Shaping a nanobody against a DUF1844 domain

The starting design was a 112-residue nanobody, set against a largely helical DUF1844 domain-containing protein from a Myxococcales bacterium.

Target sequence: MTAPEPSLSDLAEFIAALALAAMGRSPIPGEELPVDRDRAQWLIGLIGKLEASLGPQVDATERQQIVQVLSQLRGLYAKL

Starting nanobody: EVQLVESGGGLVQAGGSLRLSCVASGINLRFNYLAWYRQPPGNERDWVATIGFRATYYADSVKGRFTVSRDNAKNTLYLQMNSLEPEDTATYYCWDGVNEIWGQGTLVTVSS

The two are predicted to dock like this:
């Protein structure tokens, strides 16, 4: 059994989970999470910095996944 | 545009198994909370399971019998249902908790 090598998409995924929680989204029905707009904005910005730091060594699929999650999170934030 | 399409429902005898599929478009499942809900005949829609980031969550009534999983390459959510009981009879729905979008549902009937 081999452990998978961590990826930038894994990092983006973790930050996205924190951003969703800050926007009140929970995977558990009935759970109320407080909305913290400043925290959500900061976390989304962190993914933006990750995206901006992607070099030529990052394959196109991983790059596109990070771009997609950033777009999705920014869209949700705009609706707060 | 986000769309969720369920399939795999059908008639099965008690003790049997089924696997449901939910094909998503317009979202990347890796960065989303997707859930299964079910609506038994004449009853309210009940939560069954959620797959999020690196973790899965189950209602007590299905723990140990149902397994939620995903295939990110196919953008597909699965629900493996084992040891089915007549009380599991319901229309099963895929739910996107981020965009608040429901699928159309797939009927599962478990006969005794």

Every structure and binding effect here was a model prediction, and experiments might show otherwise. Residues are numbered sequentially along each chain, not by an antibody scheme.

The nanobody lay across the target's helices and an adjoining loop. From its CDR1, N28 hydrogen-bonded to the target's Q68, R30 formed salt bridges with D10 and E13, F31 rested against A12, E13, Q65 and V69, and Y33 covered L20 and the loop from R25 to P27. From CDR2, T50 and Y57 met the target's P27, while F53 leaned on E13. In CDR3, V98 reached the target's L20 and L76. The framework added W47 against the target's P29 and R70 paired with E13.

Each mutant was compared with the parent sequence, meaning the best design up to that point. All changes were in the nanobody.

1. By the model's reckoning, Y33T+R54Y was a weaker binder than the parent sequence. In CDR1, Y33 had spread its ring over the target's L20, R25, S26 and P27, whereas R54 in CDR2 had no lasting partner. The mutant could not be placed reliably. Lost ring contact was a possible cause, but the paired changes could not be separated, and neither was kept.

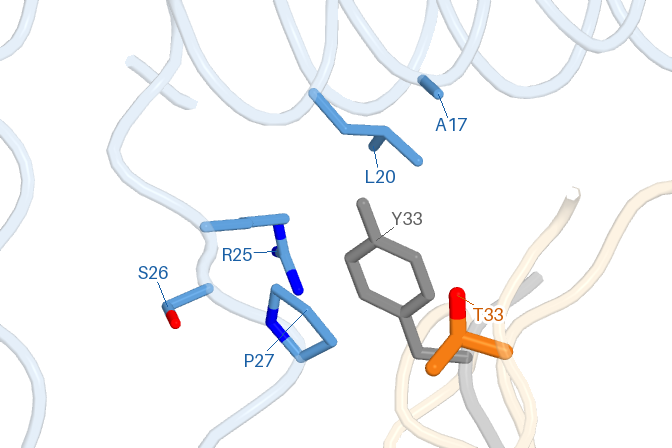
Y33T beside the target's L20, R25, S26 and P27, with the old side chain gray, the new one orange and target residues blue. Only one of the repeated predictions is pictured each time, with dashes for its possible hydrogen bonds; a bond that most other predictions lack is treated as absent in the text.

2. Predicted affinity after G97N stood above that of the parent sequence. This CDR3 glycine had only grazed the target's R25; asparagine lay against it and made a backbone hydrogen bond. The binder's E100 also gained a salt bridge to R25, while Y33 let go of it. A polar neighbor and an opposite charge seemed to suit that arginine, and G97N was carried forward.

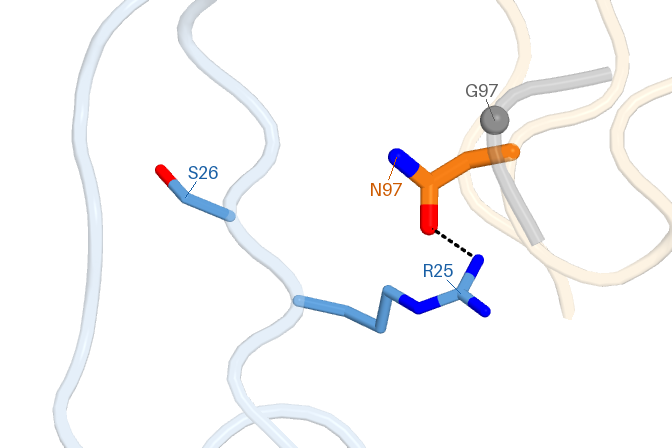
G97N with the target's R25 and S26.

3. Y33G+T50R+N97G sharply decreased the binder's predicted affinity. Y33 had covered the target's S26 and P27, T50 in CDR2 had hydrogen-bonded to the backbone of that proline, and N97 had held R25. No dependable pose remained, perhaps because the hold on this loop was disturbed from several sides at once. The parent sequence stayed.

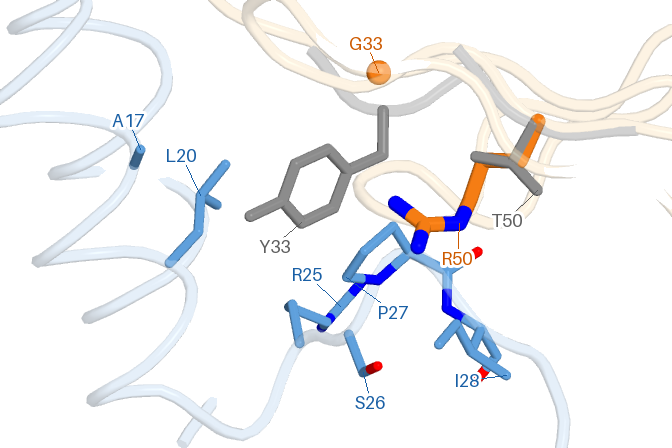
T50R and Y33G, laid onto the earlier design's pose, near the target's L20, R25, S26, P27 and I28.

4. The model judged F31H+Y33V+R54K a far weaker binder than the parent sequence. F31 had nestled among the target's E13, Q65 and V69, Y33 had lain over S26 and P27, and R54 had just brushed D10. The mutant's position was uncertain. Histidine offered less nonpolar surface than phenylalanine and valine less reach than tyrosine, though no single change could be blamed. It was set aside.

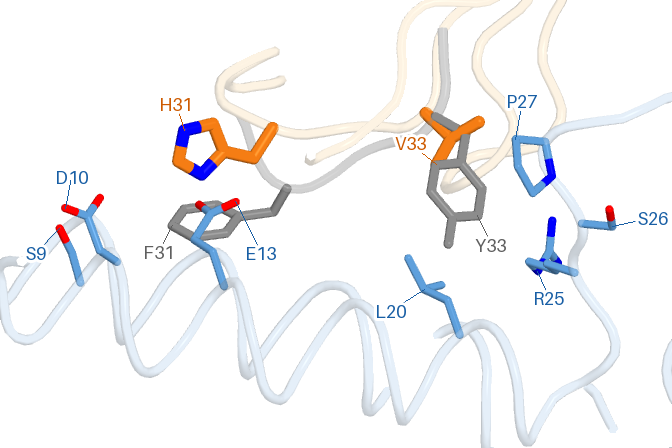
F31H and Y33V near the target's S9, D10, E13, L20 and R25 to P27.

5. After N32T+F53Y+V98L, computed affinity exceeded that of the parent sequence. In CDR1, T32 skimmed the target's L20, where asparagine had found no regular contact. In CDR2, the ring at 53 kept the target's E13 and A17 and traded L20 for F14. In CDR3, L98 met the target's L76 instead of L20 and made a backbone hydrogen bond to R25. A better fit to these hydrophobic helix residues may have helped, and the changes went forward together.

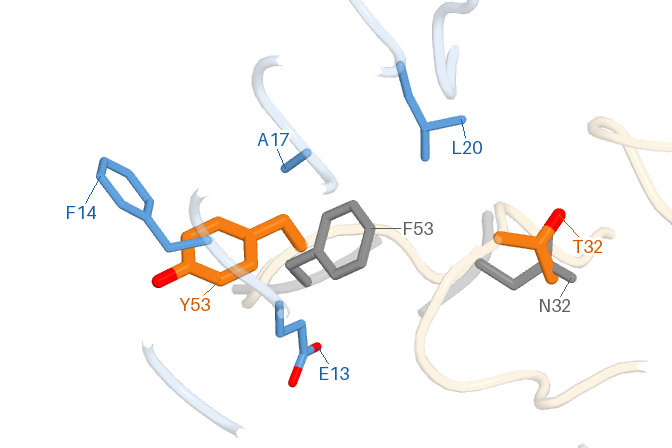
F53Y and N32T with the target's E13, F14, A17 and L20.

6. I27P+N28T+L34I, all in CDR1, increased the binder's expected affinity. The binder's residue 27 shifted from the target's Q72 to Q68. N28 had hydrogen-bonded to those glutamines, whereas T28 only brushed Q65 and Q68, and residue 34 stayed out of contact. Elsewhere, F31 gained the target's A12 and E100 paired with K79, but F31 and L98 lost backbone hydrogen bonds. This mixed exchange did not clearly explain the gain. The mutant became the parent sequence.

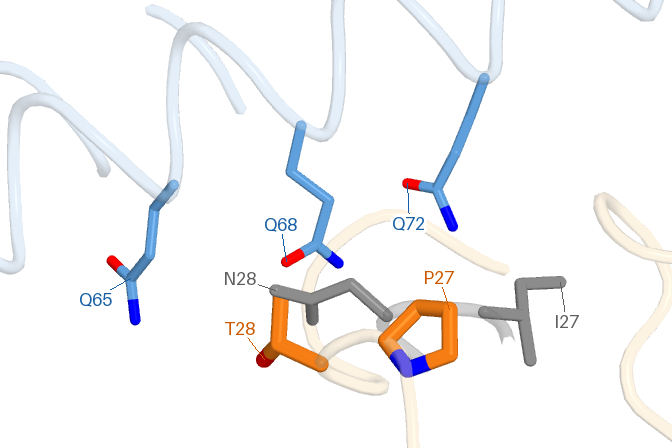
N28T and I27P with the target's Q65, Q68 and Q72.

7. In the model, R30D+F31I+Y33H bound far more weakly than the parent sequence. R30 had paired with the target's D10 and E13, F31 had sat between helices, and Y33 had spanned the target's L20 and loop. No trustworthy complex emerged. Aspartate facing acidic residues would probably be repelled, although replacing the neighboring rings could also have mattered. Nothing was kept.

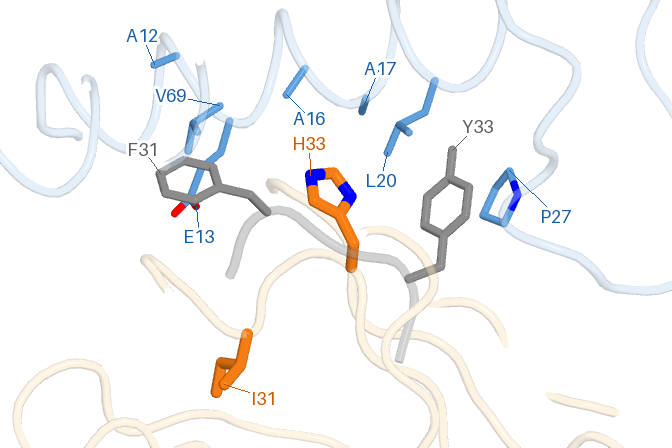
Y33H and F31I near the target's A12, E13, A16, A17, L20, P27 and V69.

8. Modelled affinity after F31Y+Y53D fell below that of the parent sequence. Y31 preserved phenylalanine's side-chain contacts and added a hydrogen bond to the target's S9. D53 still touched the target's E13 and A17 but no longer reached F14. Losing that aromatic contact while placing an acid beside E13 seemed the likelier cost, though Y31 was never tested alone. The parent sequence remained.

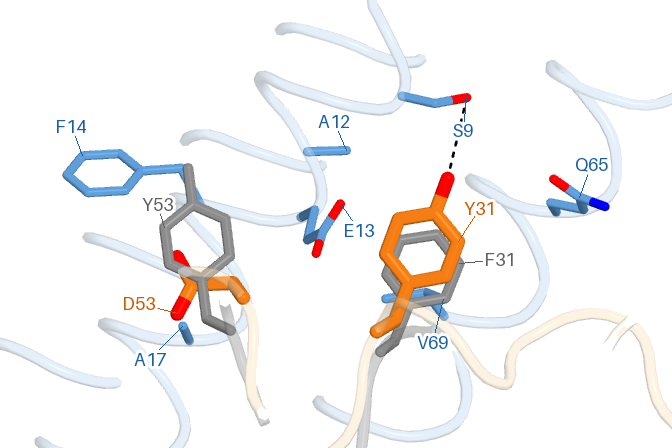
F31Y and Y53D with the target's S9, A12, E13, F14, A17, Q65 and V69.

9. Y53H greatly reduced the binder's predicted affinity. Histidine stayed against the target's E13 and A17 and even hydrogen-bonded to E13, but, like aspartate, it lost F14. This single change suggested that a larger, more hydrophobic ring was worth more here than an added polar bond. Tyrosine was retained.

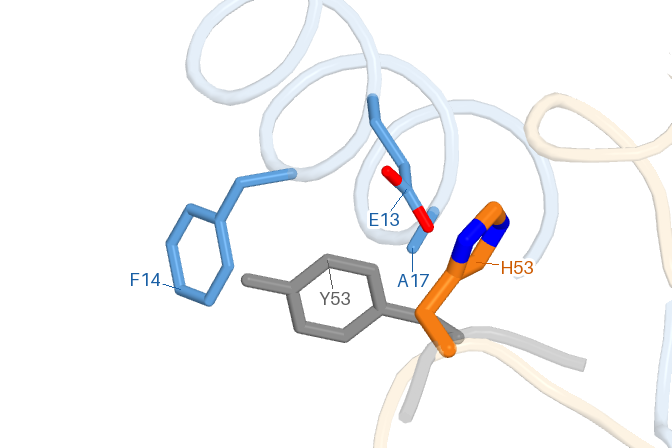
Y53H with the target's E13, F14 and A17.

10. By the model's estimate, R30L+Y33K+E100R was a much weaker binder than the parent sequence. R30 had paired with the target's D10 and E13, E100 with R25 and K79, and Y33 had covered L20 and the loop. The model could not settle on a placement. Removing complementary charges and bringing positive ones near the target's R25 offered a plausible explanation. The mutant was dropped.

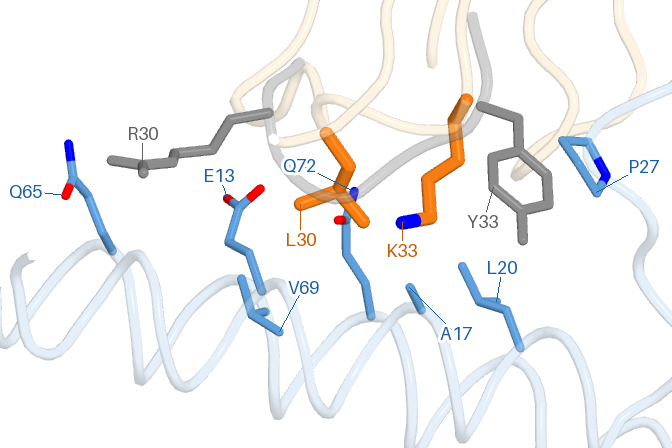
Y33K and R30L near the target's E13, A17, L20, P27, Q65, V69 and Q72.

11. With Y33N+G52A, predicted affinity rose above that of the parent sequence. N33 exchanged tyrosine's broad coverage for a hydrogen bond to the backbone of the target's R25. In CDR2, A52 set its methyl group against the target's P27, where glycine had lacked a steady partner, and R54 gained salt bridges to D10 and E13. The ring at 33 was thus dispensable in this setting, perhaps because alanine took over part of its role. Both changes were carried forward.

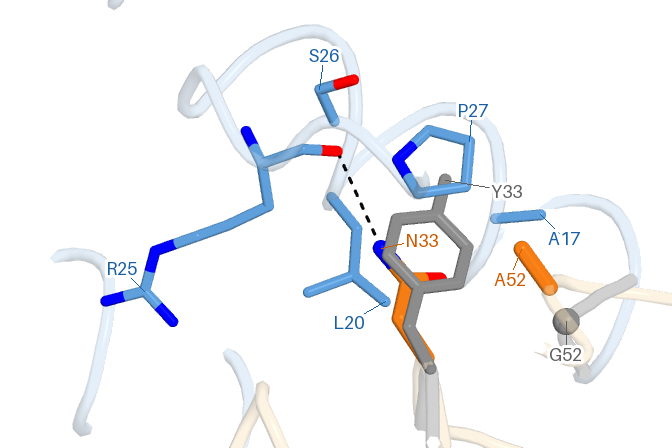
Y33N and G52A with the target's A17, L20, R25, S26 and P27.

12. A55D left the binder's computed affinity essentially unaltered. Neither alanine nor aspartate at this CDR2 position engaged the target consistently, which probably explained why the added charge mattered so little. The parent sequence kept its alanine.

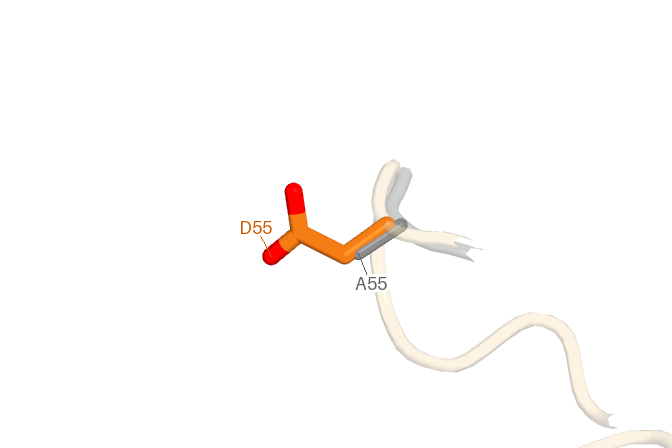
A55D, with no target residue close enough to be drawn.

13. The model made R30K+T32P+R54V a far weaker binder than the parent sequence. K30 kept the salt bridges to the target's D10 and E13 and also reached Q65 and V69. P32 pressed against the target's E13, A16, A17 and L20, where threonine had only skimmed L20. However, V54 gave up arginine's salt bridges, and F31 lost the target's A12, E13 and Q65. The new contacts apparently failed to repay those losses, and the mutant was discarded.

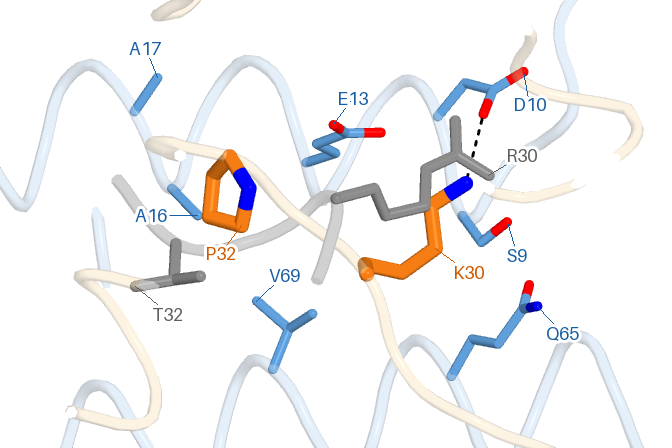
R30K and T32P with the target's S9, D10, E13, A16, A17, Q65 and V69.

14. Expected affinity after Y57W stood far below that of the parent sequence. Tryptophan met the target's P27 and I28 just as tyrosine had. Elsewhere in CDR2, though, A52 lost the target's P27, Y53 lost A17, and R54 lost its salt bridge to E13, while N33 picked up P27. The bulkier ring may have pushed CDR2 out of position. Y57 stayed.

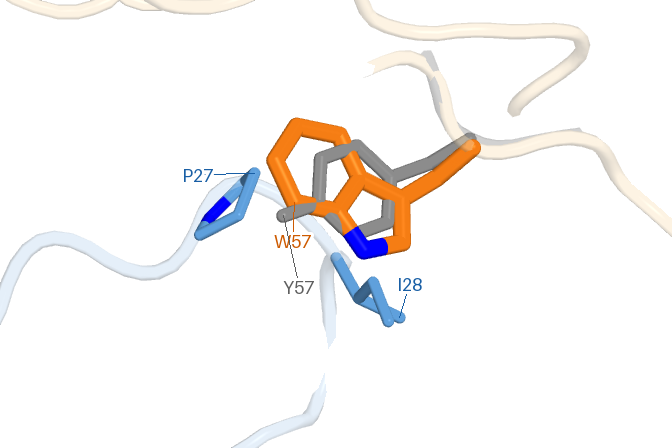
Y57W with the target's P27 and I28.

15. P27I+Y53F raised the binder's modelled affinity. Both changes restored starting residues. The binder's proline had rested against the target's Q72; isoleucine touched Q68 and Q72 only lightly, but neighboring G26 gained a backbone hydrogen bond to Q72. F53 kept the target's E13, F14 and A17, suggesting that the hydroxyl was unnecessary, and E100 settled against R25. A freer CDR1 backbone might have contributed. The pair entered the parent sequence.

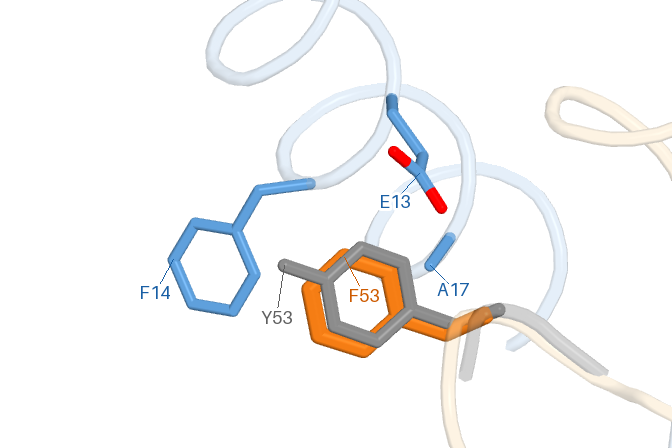
Y53F with the target's E13, F14 and A17.

16. According to the model, N33Y+I34M+A52L bound much more weakly than the parent sequence. Y33 again covered the target's L20 and loop, which N33 had by then only grazed, and residue 34 remained out of contact. L52 met the target's A17 instead of P27. Meanwhile F53 lost the target's A17, R54 its salt bridge to E13, and G26 its hydrogen bond to Q72. Enlarging 33 and 52 together may have crowded the interface, and the changes were not kept.

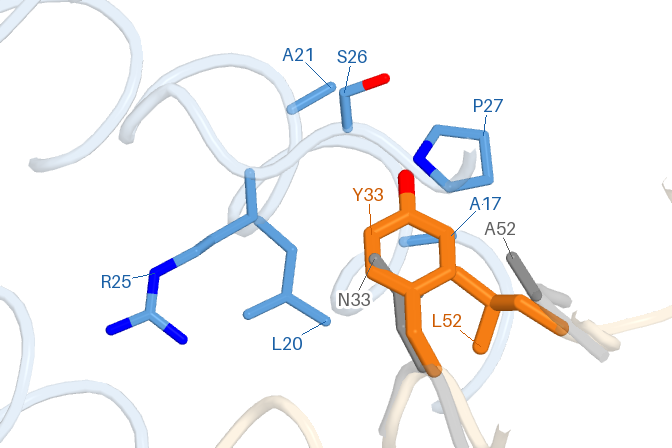
N33Y and A52L with the target's A17, L20, A21, R25, S26 and P27.

17. After A52W+Y57I, predicted affinity lay far beneath that of the parent sequence. Alanine had touched the target's P27; tryptophan spread across A17, L20, A21 and R25 to P27. I57 kept the target's P27 but lost I28, as did the binder's W47, and E100 no longer lay against R25. The large ring may have wedged the loop away, or isoleucine may have covered it too poorly. The parent sequence stood.

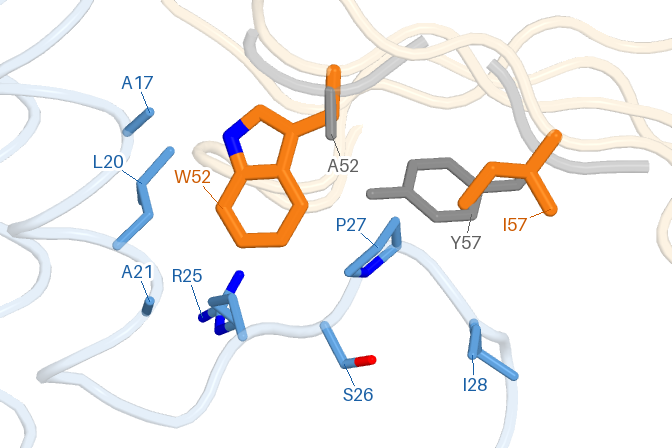
A52W and Y57I with the target's A17, L20, A21 and R25 to I28.

18. R54G decreased the binder's predicted affinity. Arginine had formed salt bridges with the target's D10 and E13, and glycine offered no replacement. Contact with the target's P27 also passed from A52 to N33. Made alone, this change supported a useful role for arginine at the acidic patch, although glycine's flexibility could have contributed. R54 was retained.

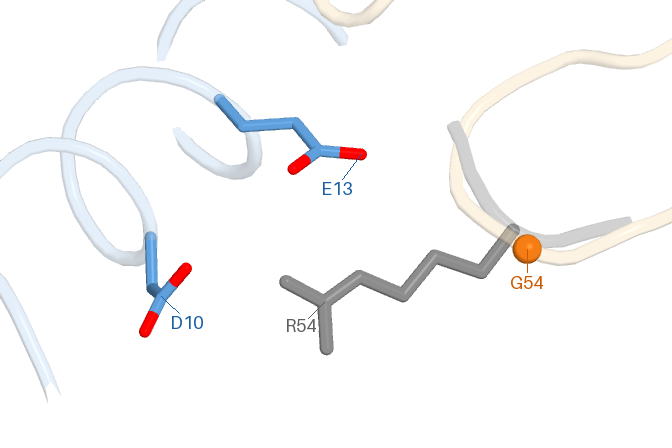
R54G with the target's D10 and E13.

The best design overall was mutant 15, which differed from the start by N28T+N32T+Y33N+L34I+G52A+G97N+V98L. It was predicted to bind far better than the starting nanobody, and the model was confident of its interface.

Final nanobody: EVQLVESGGGLVQAGGSLRLSCVASGITLRFTNIAWYRQPPGNERDWVATIAFRATYYADSVKGRFTVSRDNAKNTLYLQMNSLEPEDTATYYCWDNLNEIWGQGTLVTVSS

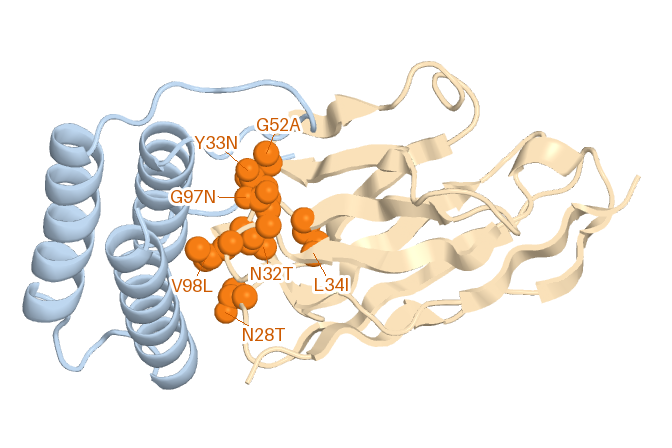
The whole final complex, with the target pale blue, the binder pale orange and side chains that differ from the start as orange spheres.

What, then, did this target want? The predictions favored complementary charges: the binder's R30, R54 and R70 at the target's acidic D10 and E13, and a polar N97 with an acidic E100 at its R25. Along the helices they favored hydrophobic side chains, with F31 against the target's A12 and V69, phenylalanine or tyrosine at 53 reaching F14, and L98 against L20, L73 and L76. At the target's loop from P27 to P29, they favored the binder's W47, T50 and Y57, with a small A52 accompanied by N33. Single changes gave the clearest support to N97, R54, Y57 and the larger ring at 53; the other preferences rested on combined changes or modelled contacts.

The predictions argued against small polar residues at 53, tryptophan at 57, bulky residues at 52, and removing or reversing the paired charges. Above all, they disfavored new contacts that came at the expense of those the neighboring residues already made.